Q: The target is the UPF0179 protein DRO01_00775 from a Thermoproteota archaeon, with this sequence: MVGAGPERVGGLGRRVVTLIPEGQAKAGYRFLFTGPAEACRRCRLRSVCVENLTEGRVYEVISAIPKKKFPCDLHGGDVVPVEVHIPPIEVAIPKRQAVVGAVLRFRPPGCPSECENRDLCEPPGLKAGDRIKIVEVLPRSLRCPKGEDLAACLVEVQGT

The starting design is a 64-residue minibinder: NPNAANSPEEAERWAERWEQLLKLMDIMGLSDSQKEEARRIFDAYFRSGKTPFQGIEAILLKFQ

Here is the predicted structure of the unmutated complex.
């Protein structure tokens, strides 16, 4: 039923305006922000482009203003305003803790890099100690070589 | 009494977006009178229940 779930999902459901290359300025595009490049530190745009983002977070484009362009020295082309948010992140959670509405601290398991579940156990965009809220438990089966009983969940990063 | 008025959290979000828009308008070289006009437009979007990004779009395209 329309309106049964939240229209804005997440403890960081706050939207942020930033600038990204016009070729990437499409709703649904996701990027990992790894911090400003050297050229961005002296850029006139830095305060609206990179200083408003948190390093290590995945952002998703909600909407764009492709007709308004600003030159970008780093990309060698134009950047355009976009509204972004931190989207829900899929992560493996022990089933005993996988309760919708629960708020947990993210603890990366420190498993070997060759584990088939690595991107679910330690997904990009989550940091050790993050407060995360479970918003959905997904119906995926997960096999853990260490015997952990895991559920795939969508989580929202909470403010800290 | 309908809850058509924005929450304090939404008002704070609009204030944050205004600050981001101000930085863009400075980069565009807009005059103080243009920024005053932009403020009136932005406030009208806030009162009408539009999103902050819709207000930003209208203003950036108006003064482009």
């Amino acid at each position: 039923m329309v309106g049964a779930g939240p229209e804005r999902v997440g403890g960081l459901g706050r939207r942020v305006v930033t600038l990204i290359p016009e070729g990437q300025a499409k709703a649904g595009y996701r990027f990992l922000f790894t911090g400003p490049a050297e050229a961005c530190r002296r850029c006139r745009l830095r305060s609206v482009c990179v200083e408003n983002l948190t390093e290590g977070r995945v952002y998703e484009v909600i909407s764009a203003i492709p007709k308004k362009k600003f030159p970008c020295d780093l990309h060698g082309g134009d950047v355009v305003p976009v509204e972004v948010h931190i989207p829900p992140i899929e992560v493996a959670i022990p089933k005993r803790q996988a309760v919708v509405g629960a708020v947990l601290r993210f603890r990366p398991p420190g498993c070997p890099s060759e584990c088939e579940n690595r991107d679910l156990c330690e997904p990009p965009g989550l940091k050790a100690g993050d407060r995360i809220k479970i918003v959905e438990v997904l119906p995926r089966s997960l096999r853990c070589p260490k015997g952990e009983d895991l559920a795939a969940c969508l989580v929202e990063v909470q403010g800290t | 009494n309908p809850n058509a008025a924005n929450s304090p959290e939404e008002a704070e979000r609009w204030a944050e977006r205004w600050e981001q828009l101000l930085k863009l308008m400075d980069i565009m070289g807009l005059s103080d009178s243009q920024k005053e006009e932009a403020r009136r437009i932005f406030d009208a979007y806030f009162r009408s229940g539009k999103t902050p990004f819709q207000g930003i779009e209208a203003i950036l395209l108006k003064f482009q």

How does it sit on the target?

A: It uses its first and third helices. On helix 1, Glu16 and Arg17 form salt bridges with target Arg14 and Glu83, respectively, and Gln20 hydrogen-bonds to the backbone of target Val17. Farther along, binder Lys23, Leu24, Ile27 and Met28 cover a patch around target Val48 and Phe70. On helix 3, Phe53 lies against the target's strands, while the binder's end follows a loop bearing target Ile65, Lys67 and Lys68.

All structures and outcomes here come from computed predictions, not from measurements. Each mutant is compared with the template, the best design so far.

Q: What comes of changing binder glutamate 10 to proline, arginine 17 to lysine and leucine 60 to tyrosine?

A: Glu10 has no steady partner, Arg17 engages target Glu83 and Arg15, and Leu60 rests on target Lys68. Predicted affinity falls sharply, and no reliable bound arrangement emerges. Proline may disrupt helix 1, though its effect cannot be separated from the others.

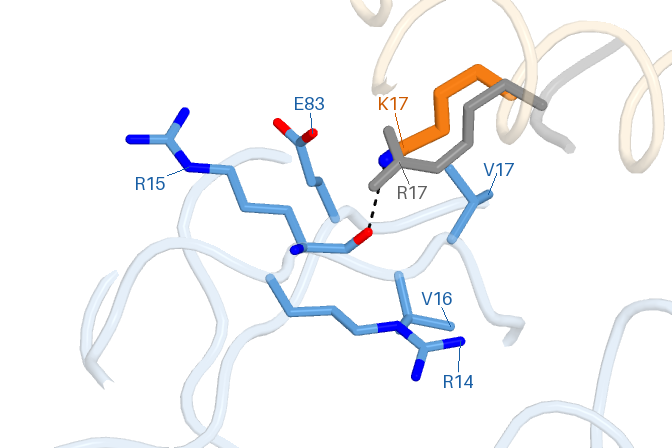
Arginine 17 to lysine, with the old side chain gray, the new one orange, and target residues including Arg15 and Glu83 blue. Only one of the repeated predictions is pictured each time, with dashes for its possible hydrogen bonds; a bond that most other predictions lack is treated as absent in the text.

Q: What about glutamine 20 to isoleucine with leucine 61 to tryptophan?

A: Gln20 touches target Val17 and bonds to its backbone, while Leu61 meets target Lys67. Predicted affinity is lower. Both new side chains touch the same partners, but isoleucine cannot make that hydrogen bond, and binder Ile27 loses its backbone bond to target Arg44. Position 20 may prefer a polar group, or position 61 a smaller one.

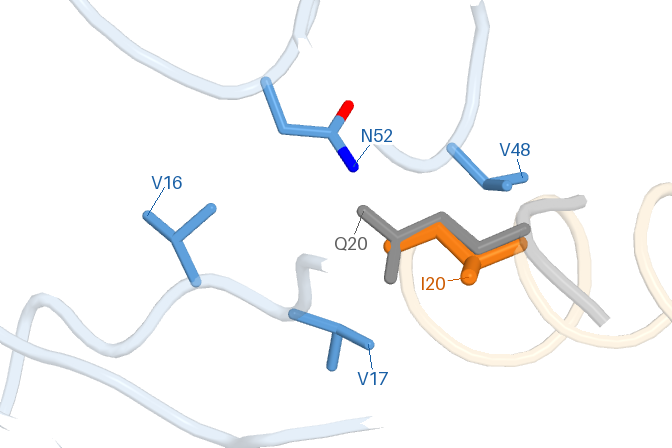
Glutamine 20 to isoleucine, beside target Val17, Val48 and Asn52.

Q: And lysine 23 to alanine, leucine 24 to valine and methionine 28 to asparagine?

A: These helix 1 residues together cover target Ser47, Val48, Lys68 and Phe70. The substitutions are expected to reduce affinity greatly. The mutant cannot be placed with confidence, perhaps because shorter side chains leave a largely hydrophobic patch poorly covered.

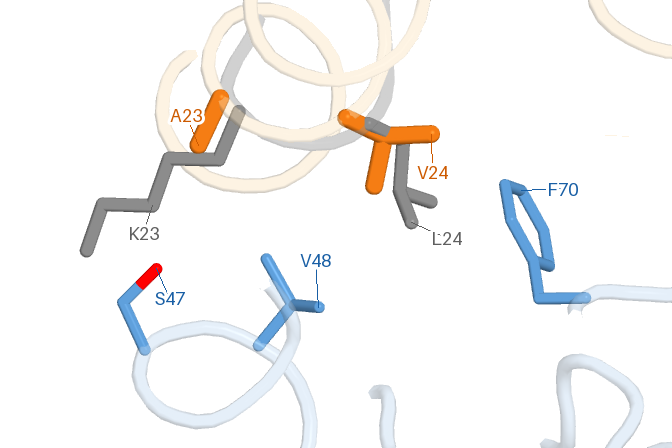
Leucine 24 to valine and lysine 23 to alanine, overlaid on the template's pose near target Ser47, Val48 and Phe70.

Q: How about glutamate 57 to methionine and glutamine 64 to valine?

A: Glu57, on helix 3, leans on target Ile65, and the terminal Gln64 on target Lys68. Predicted affinity is far lower. With no dependable complex to inspect, the cause is unclear, but a hydrophobic neighbor does not guarantee that a hydrophobic substitution helps.

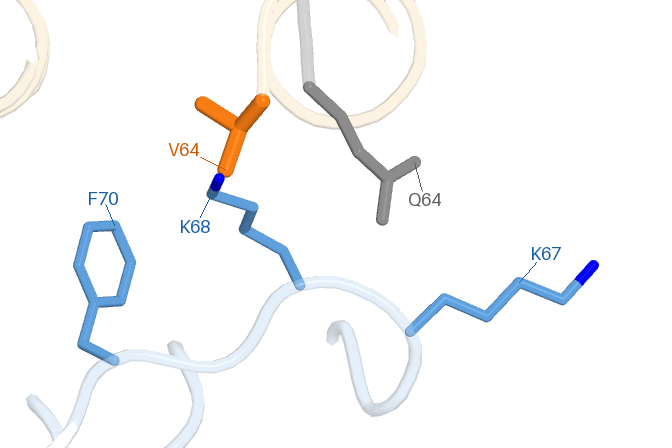
Glutamine 64 to valine, overlaid on the template's pose near target Lys67, Lys68 and Phe70.

Q: What does lysine 23 to arginine do alongside glutamate 57 to leucine?

A: Lys23 lies against target Ser47 and Val48, and Glu57 against target Ile65. Predicted affinity falls steeply, leaving the binding position uncertain. This mutant and the previous one both remove Glu57, which casts suspicion on that loss without isolating it.

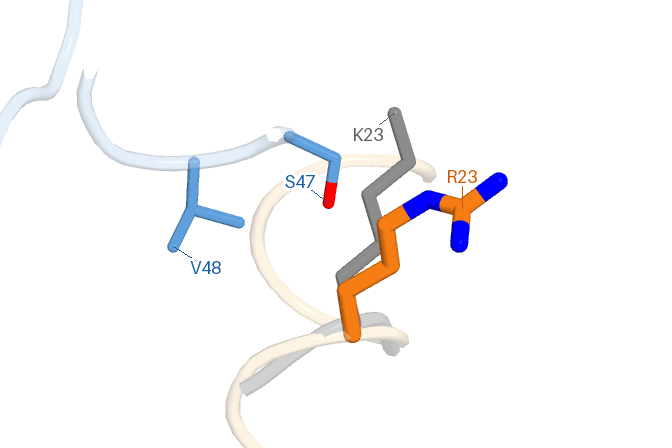
Lysine 23 to arginine, beside target Ser47 and Val48.

Q: What about glutamate 10 to aspartate, leucine 24 to methionine and glutamate 57 to aspartate?

A: Glu10 makes no lasting contact, Leu24 sits on target Val48 and Phe70, and Glu57 touches target Ile65. Predicted affinity is much lower, with no trustworthy placement. The charges are preserved, so shape or aspartate's weaker tendency to form helices may be responsible.

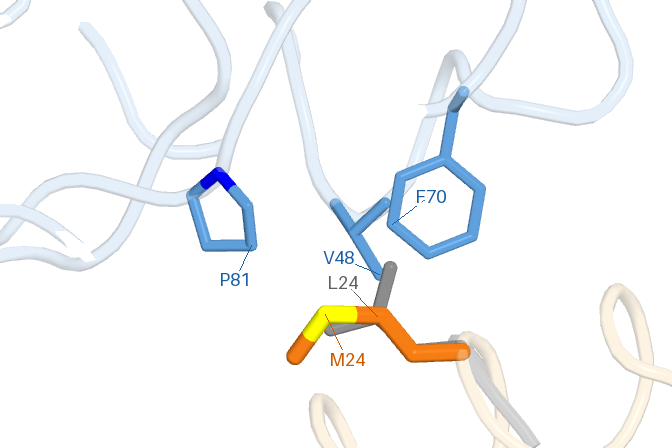
Leucine 24 to methionine, near target Val48, Phe70 and Pro81.

Q: And glutamate 10 to valine with glutamine 20 to asparagine?

A: Glu10 has no regular partner, whereas Gln20 bonds to the backbone of target Val17. Predicted affinity rises sharply, and this mutant becomes the template. Val10 also lacks a partner, and Asn20 only grazes target Val17, Val48 and Asn52. Binder Phe53 gains contact with target Pro81, while binder Arg17 stops packing against target Arg15. The shorter amide might let the helices settle differently, but the contacts do not explain so large a gain.

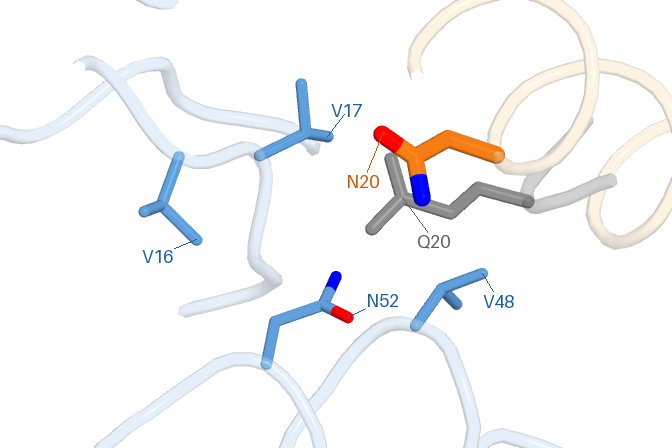
Glutamine 20 to asparagine, beside target Val17, Val48 and Asn52.

Q: What comes of tryptophan 14 to phenylalanine and phenylalanine 42 to tyrosine?

A: Neither Trp14 on helix 1 nor Phe42 on helix 2 steadily touches the target. The pair is expected to reduce affinity. Their replacements make no steady contact either, and binder Arg17 loses its contact with target Val17. The effect may be indirect, through the binder's own packing.

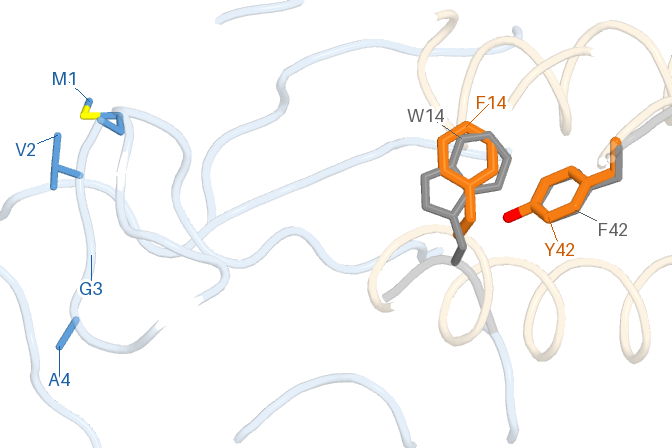
Tryptophan 14 to phenylalanine and phenylalanine 42 to tyrosine, with target Met1 through Ala4.

Q: How about glutamate 9 to lysine and glutamate 16 to tyrosine?

A: On helix 1, Glu9 touches target Val9 and Glu16 pairs with target Arg14. Predicted affinity falls. Lys9 keeps its partner, but Tyr16 merely rests against the arginine. Losing that charge pair plausibly outweighs a salt bridge gained from binder Arg17 to target Glu83 and a hydrogen bond from binder Asn20 to target Asn52.

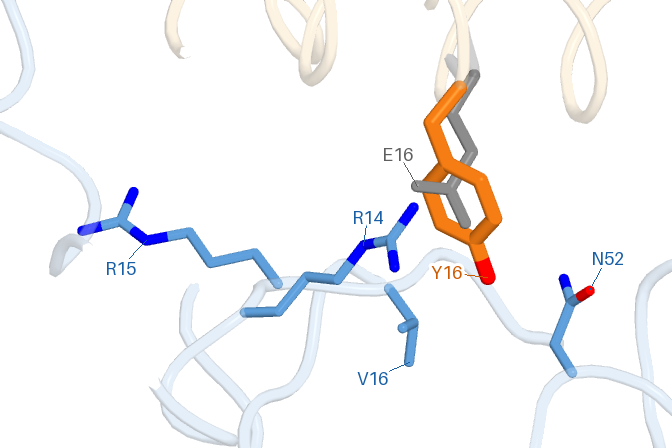
Glutamate 16 to tyrosine, near target Arg14, Arg15 and Asn52.

Q: What about asparagine 1 to leucine, arginine 17 to methionine and leucine 22 to glutamate?

A: Only Arg17 has steady contacts, which in this template are a salt bridge to target Glu7, a hydrogen bond to the backbone of target Arg15 and packing against target Val17. Predicted affinity is higher, so all three substitutions carry forward into a new template.

The binder shifts, with Met17 lying against target Val17 and Glu83. Binder Asn20 now hydrogen-bonds to the target's Val17 backbone and Asn52, and binder Lys23 also bonds to that asparagine, although binder Phe53 leaves target Pro81. Flexible, nonpolar methionine may suit the strand surface and let these bonds form, but the other substitutions could contribute.

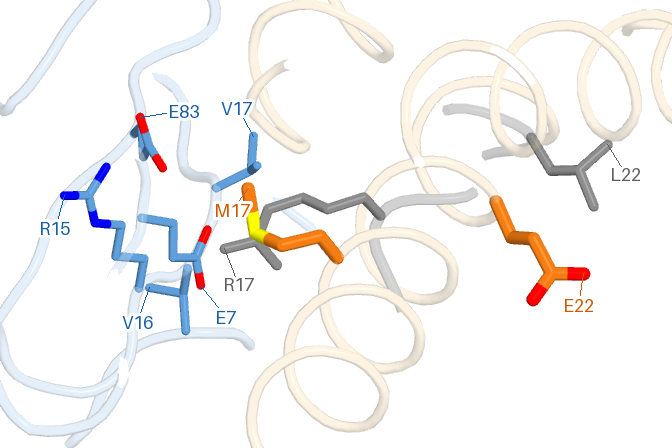
Arginine 17 to methionine and leucine 22 to glutamate, with target Glu7, Arg15, Val17 and Glu83.

Q: And leucine 24 to glutamate with proline 52 to asparagine?

A: Leu24 covers target Val48 and Phe70, while Pro52, on helix 3, meets target Glu7. Predicted affinity falls a long way, and no convincing complex appears. Pressing a charge against hydrophobic side chains is probably costly, and replacing proline could also alter helix 3.

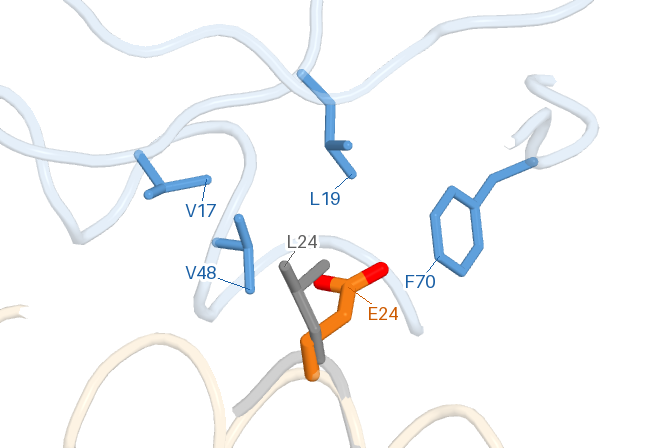
Leucine 24 to glutamate, overlaid on the template's pose near target Leu19, Val48 and Phe70.

Q: What happens with phenylalanine 53 to tyrosine, leucine 61 to phenylalanine and glutamine 64 to methionine?

A: Phe53 nestles among target Val17, Ser63, Ala64, Ile65, Val82 and Glu83. Binder Leu61 and Gln64 touch target Lys67 and Lys68, respectively. Predicted affinity is far lower, and the binder's placement is unresolved. The site around the ring may have no room for a hydroxyl, though either accompanying substitution could matter.

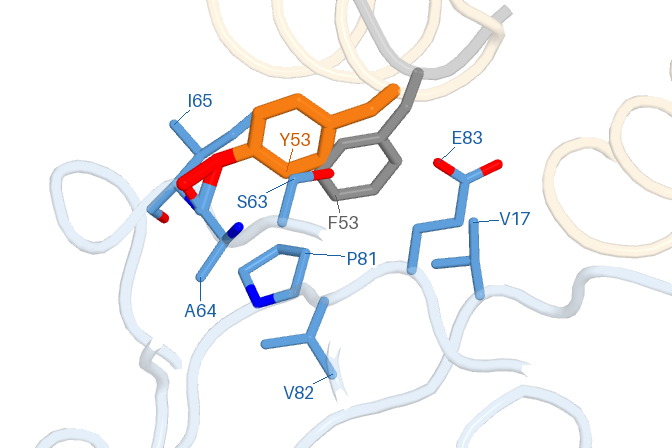
Phenylalanine 53 to tyrosine, among target Val17, Ile65, Val82 and Glu83.

Q: How about serine 7 to leucine and isoleucine 27 to glutamine?

A: Ser7 is a loop residue without a steady partner, and Ile27 contacts target Leu45, Val48 and Phe70. These substitutions are expected to reduce affinity. Leu7 finds no partner, and Gln27 loses target Val48. Some contacts form elsewhere, but the hydrogen bonds from binder Asn20 to target Val17 and binder Lys23 to target Asn52 disappear. A polar amide probably fits this oily patch less well.

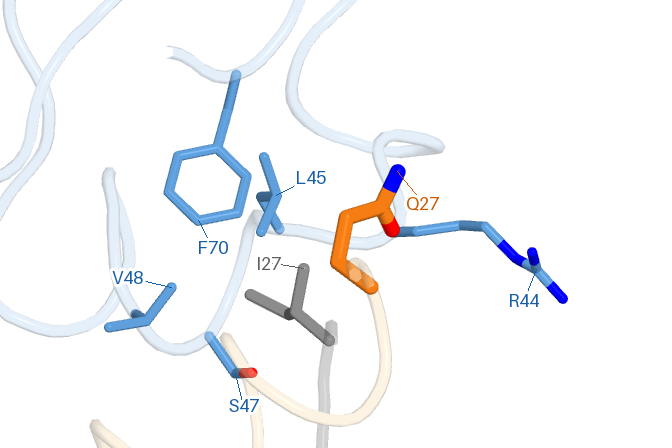
Isoleucine 27 to glutamine, beside target Leu45, Val48 and Phe70.

Q: What about glutamate 16 to aspartate, methionine 17 to tyrosine and phenylalanine 53 to serine?

A: Glu16 pairs with target Arg14, Met17 touches target Val17 and Glu83, and Phe53 spreads across the neighboring strands. Predicted affinity falls sharply. In a shifted pose, Asp16 keeps the salt bridge, and Tyr17 retains methionine's partners while adding target Arg15 and a hydrogen bond to target Glu83. Ser53 bonds to that glutamate too, but the ring's broad packing is gone. That loss seems the likeliest cause, and the new hydrogen bonds apparently do not compensate.

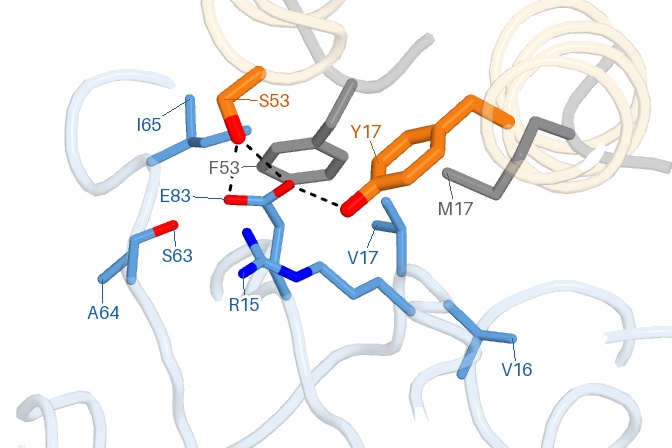
Phenylalanine 53 to serine and methionine 17 to tyrosine, with target Arg15, Val17, Ile65 and Glu83.

Q: And isoleucine 27 to threonine with glutamate 57 to tyrosine?

A: Ile27 spans target Leu45, Val48 and Phe70, and Glu57 meets target Ile65. Predicted affinity is much lower. Thr27 reaches only the leucine, while Tyr57 keeps its partner. Binder Glu9 and Gln64 also lose contact with target Val9 and Lys68. Thinner hydrophobic coverage is a plausible reason, possibly compounded by replacing Glu57.

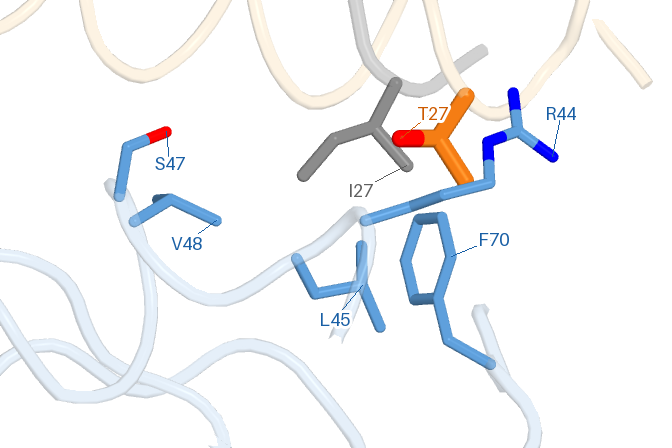
Isoleucine 27 to threonine, beside target Leu45, Val48 and Phe70.

Q: What comes of serine 7 to asparagine, serine 33 to alanine and serine 48 to alanine?

A: Ser7 is in a loop, the others are on helix 2, and none consistently touches the target. Predicted affinity is essentially unchanged, and the template stays. The new residues also remain free of steady contacts, which probably explains the tolerance. Binder Glu9 loses target Val9, suggesting that this contact matters little.

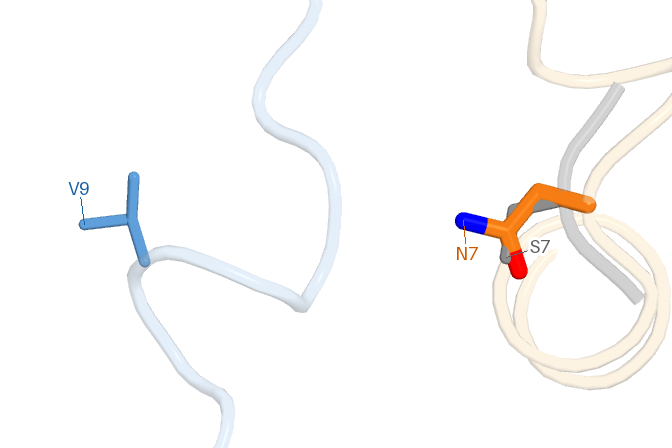
Serine 7 to asparagine, with target Val9.

Q: How about glutamate 16 to lysine and leucine 61 to phenylalanine?

A: Glu16 packs and forms a salt bridge with target Arg14, and Leu61 touches target Lys67. Predicted affinity falls. Lys16 has no steady partner, while Phe61 reaches target Ile65 as well as Lys67. Binder Arg13 and Leu60 lose target Glu7 and Pro81, respectively. Putting a positive charge where an acid paired with arginine is the likely problem, though the larger ring may contribute.

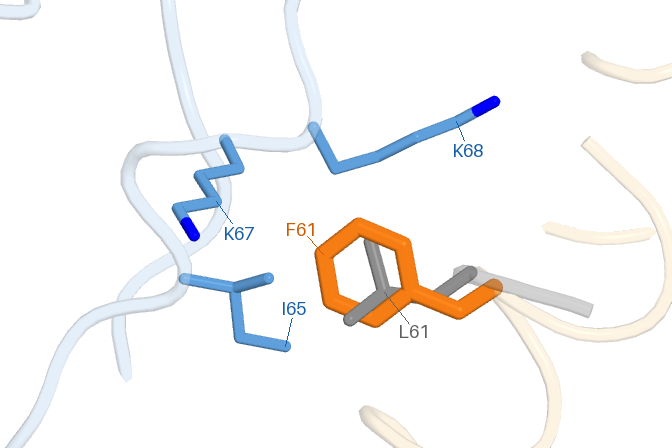
Leucine 61 to phenylalanine, near target Ile65, Lys67 and Lys68.

Q: What about isoleucine 27 to tryptophan, proline 52 to tyrosine and glutamate 57 to tyrosine?

A: Ile27 sits on target Leu45, Val48 and Phe70, Pro52 on target Glu7, and Glu57 on target Ile65. The combination is expected to reduce affinity greatly. No credible bound structure results, so crowding by the large rings is only a possible explanation.

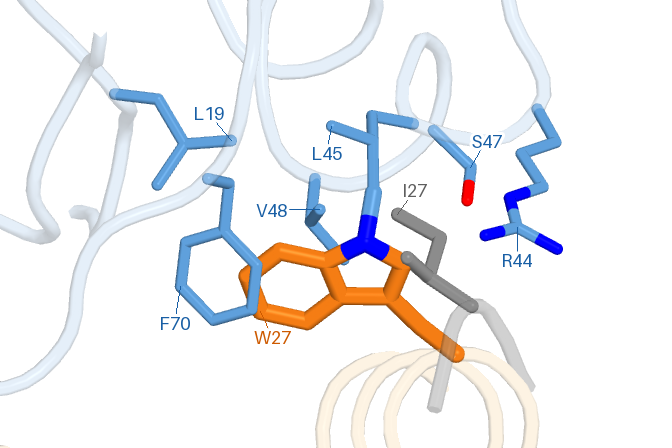
Isoleucine 27 to tryptophan, near target Leu45, Val48 and Phe70.

Q: Which design comes out best overall?

A: It carries asparagine 1 to leucine, glutamate 10 to valine, arginine 17 to methionine, glutamine 20 to asparagine and leucine 22 to glutamate. Its predicted affinity is far higher than the starting design's, and its interface is modelled with confidence. Its sequence is: LPNAANSPEVAERWAEMWENLEKLMDIMGLSDSQKEEARRIFDAYFRSGKTPFQGIEAILLKFQ

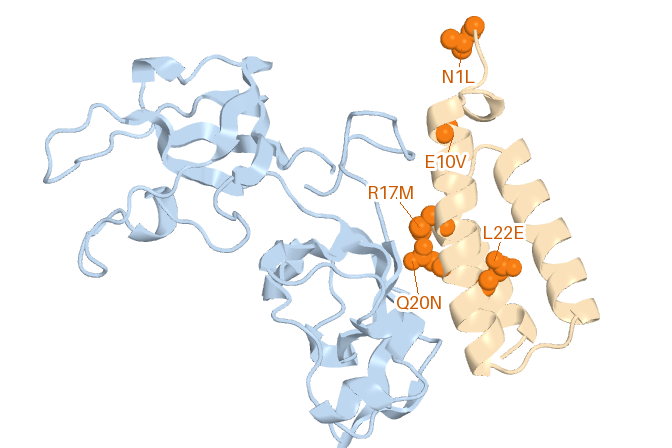
The whole final complex, with the target pale blue, the binder pale orange and side chains that differ from the start as orange spheres.

Q: What does this target want from a binder?

A: The predictions favor well-fitted hydrophobic anchors: binder Phe53 against the strands around target Val17 and Val82, and binder Leu24, Ile27 and Met28 over the patch around target Val48 and Phe70. Alongside these, they favor methionine at binder position 17, asparagine at 20 to reach the target's Val17 backbone and Asn52, and lysine at 23. An acid at binder position 16 complements target Arg14, and binder Glu57, Leu60, Leu61 and Gln64 are best retained along the target's loop.

They disfavor charged or polar replacements on the hydrophobic patch, serine or tyrosine at binder position 53, loss of the acid at 16, and aromatic bulk at 27 or 61. Because the substitutions come in groups, each preference for a single position remains an inference.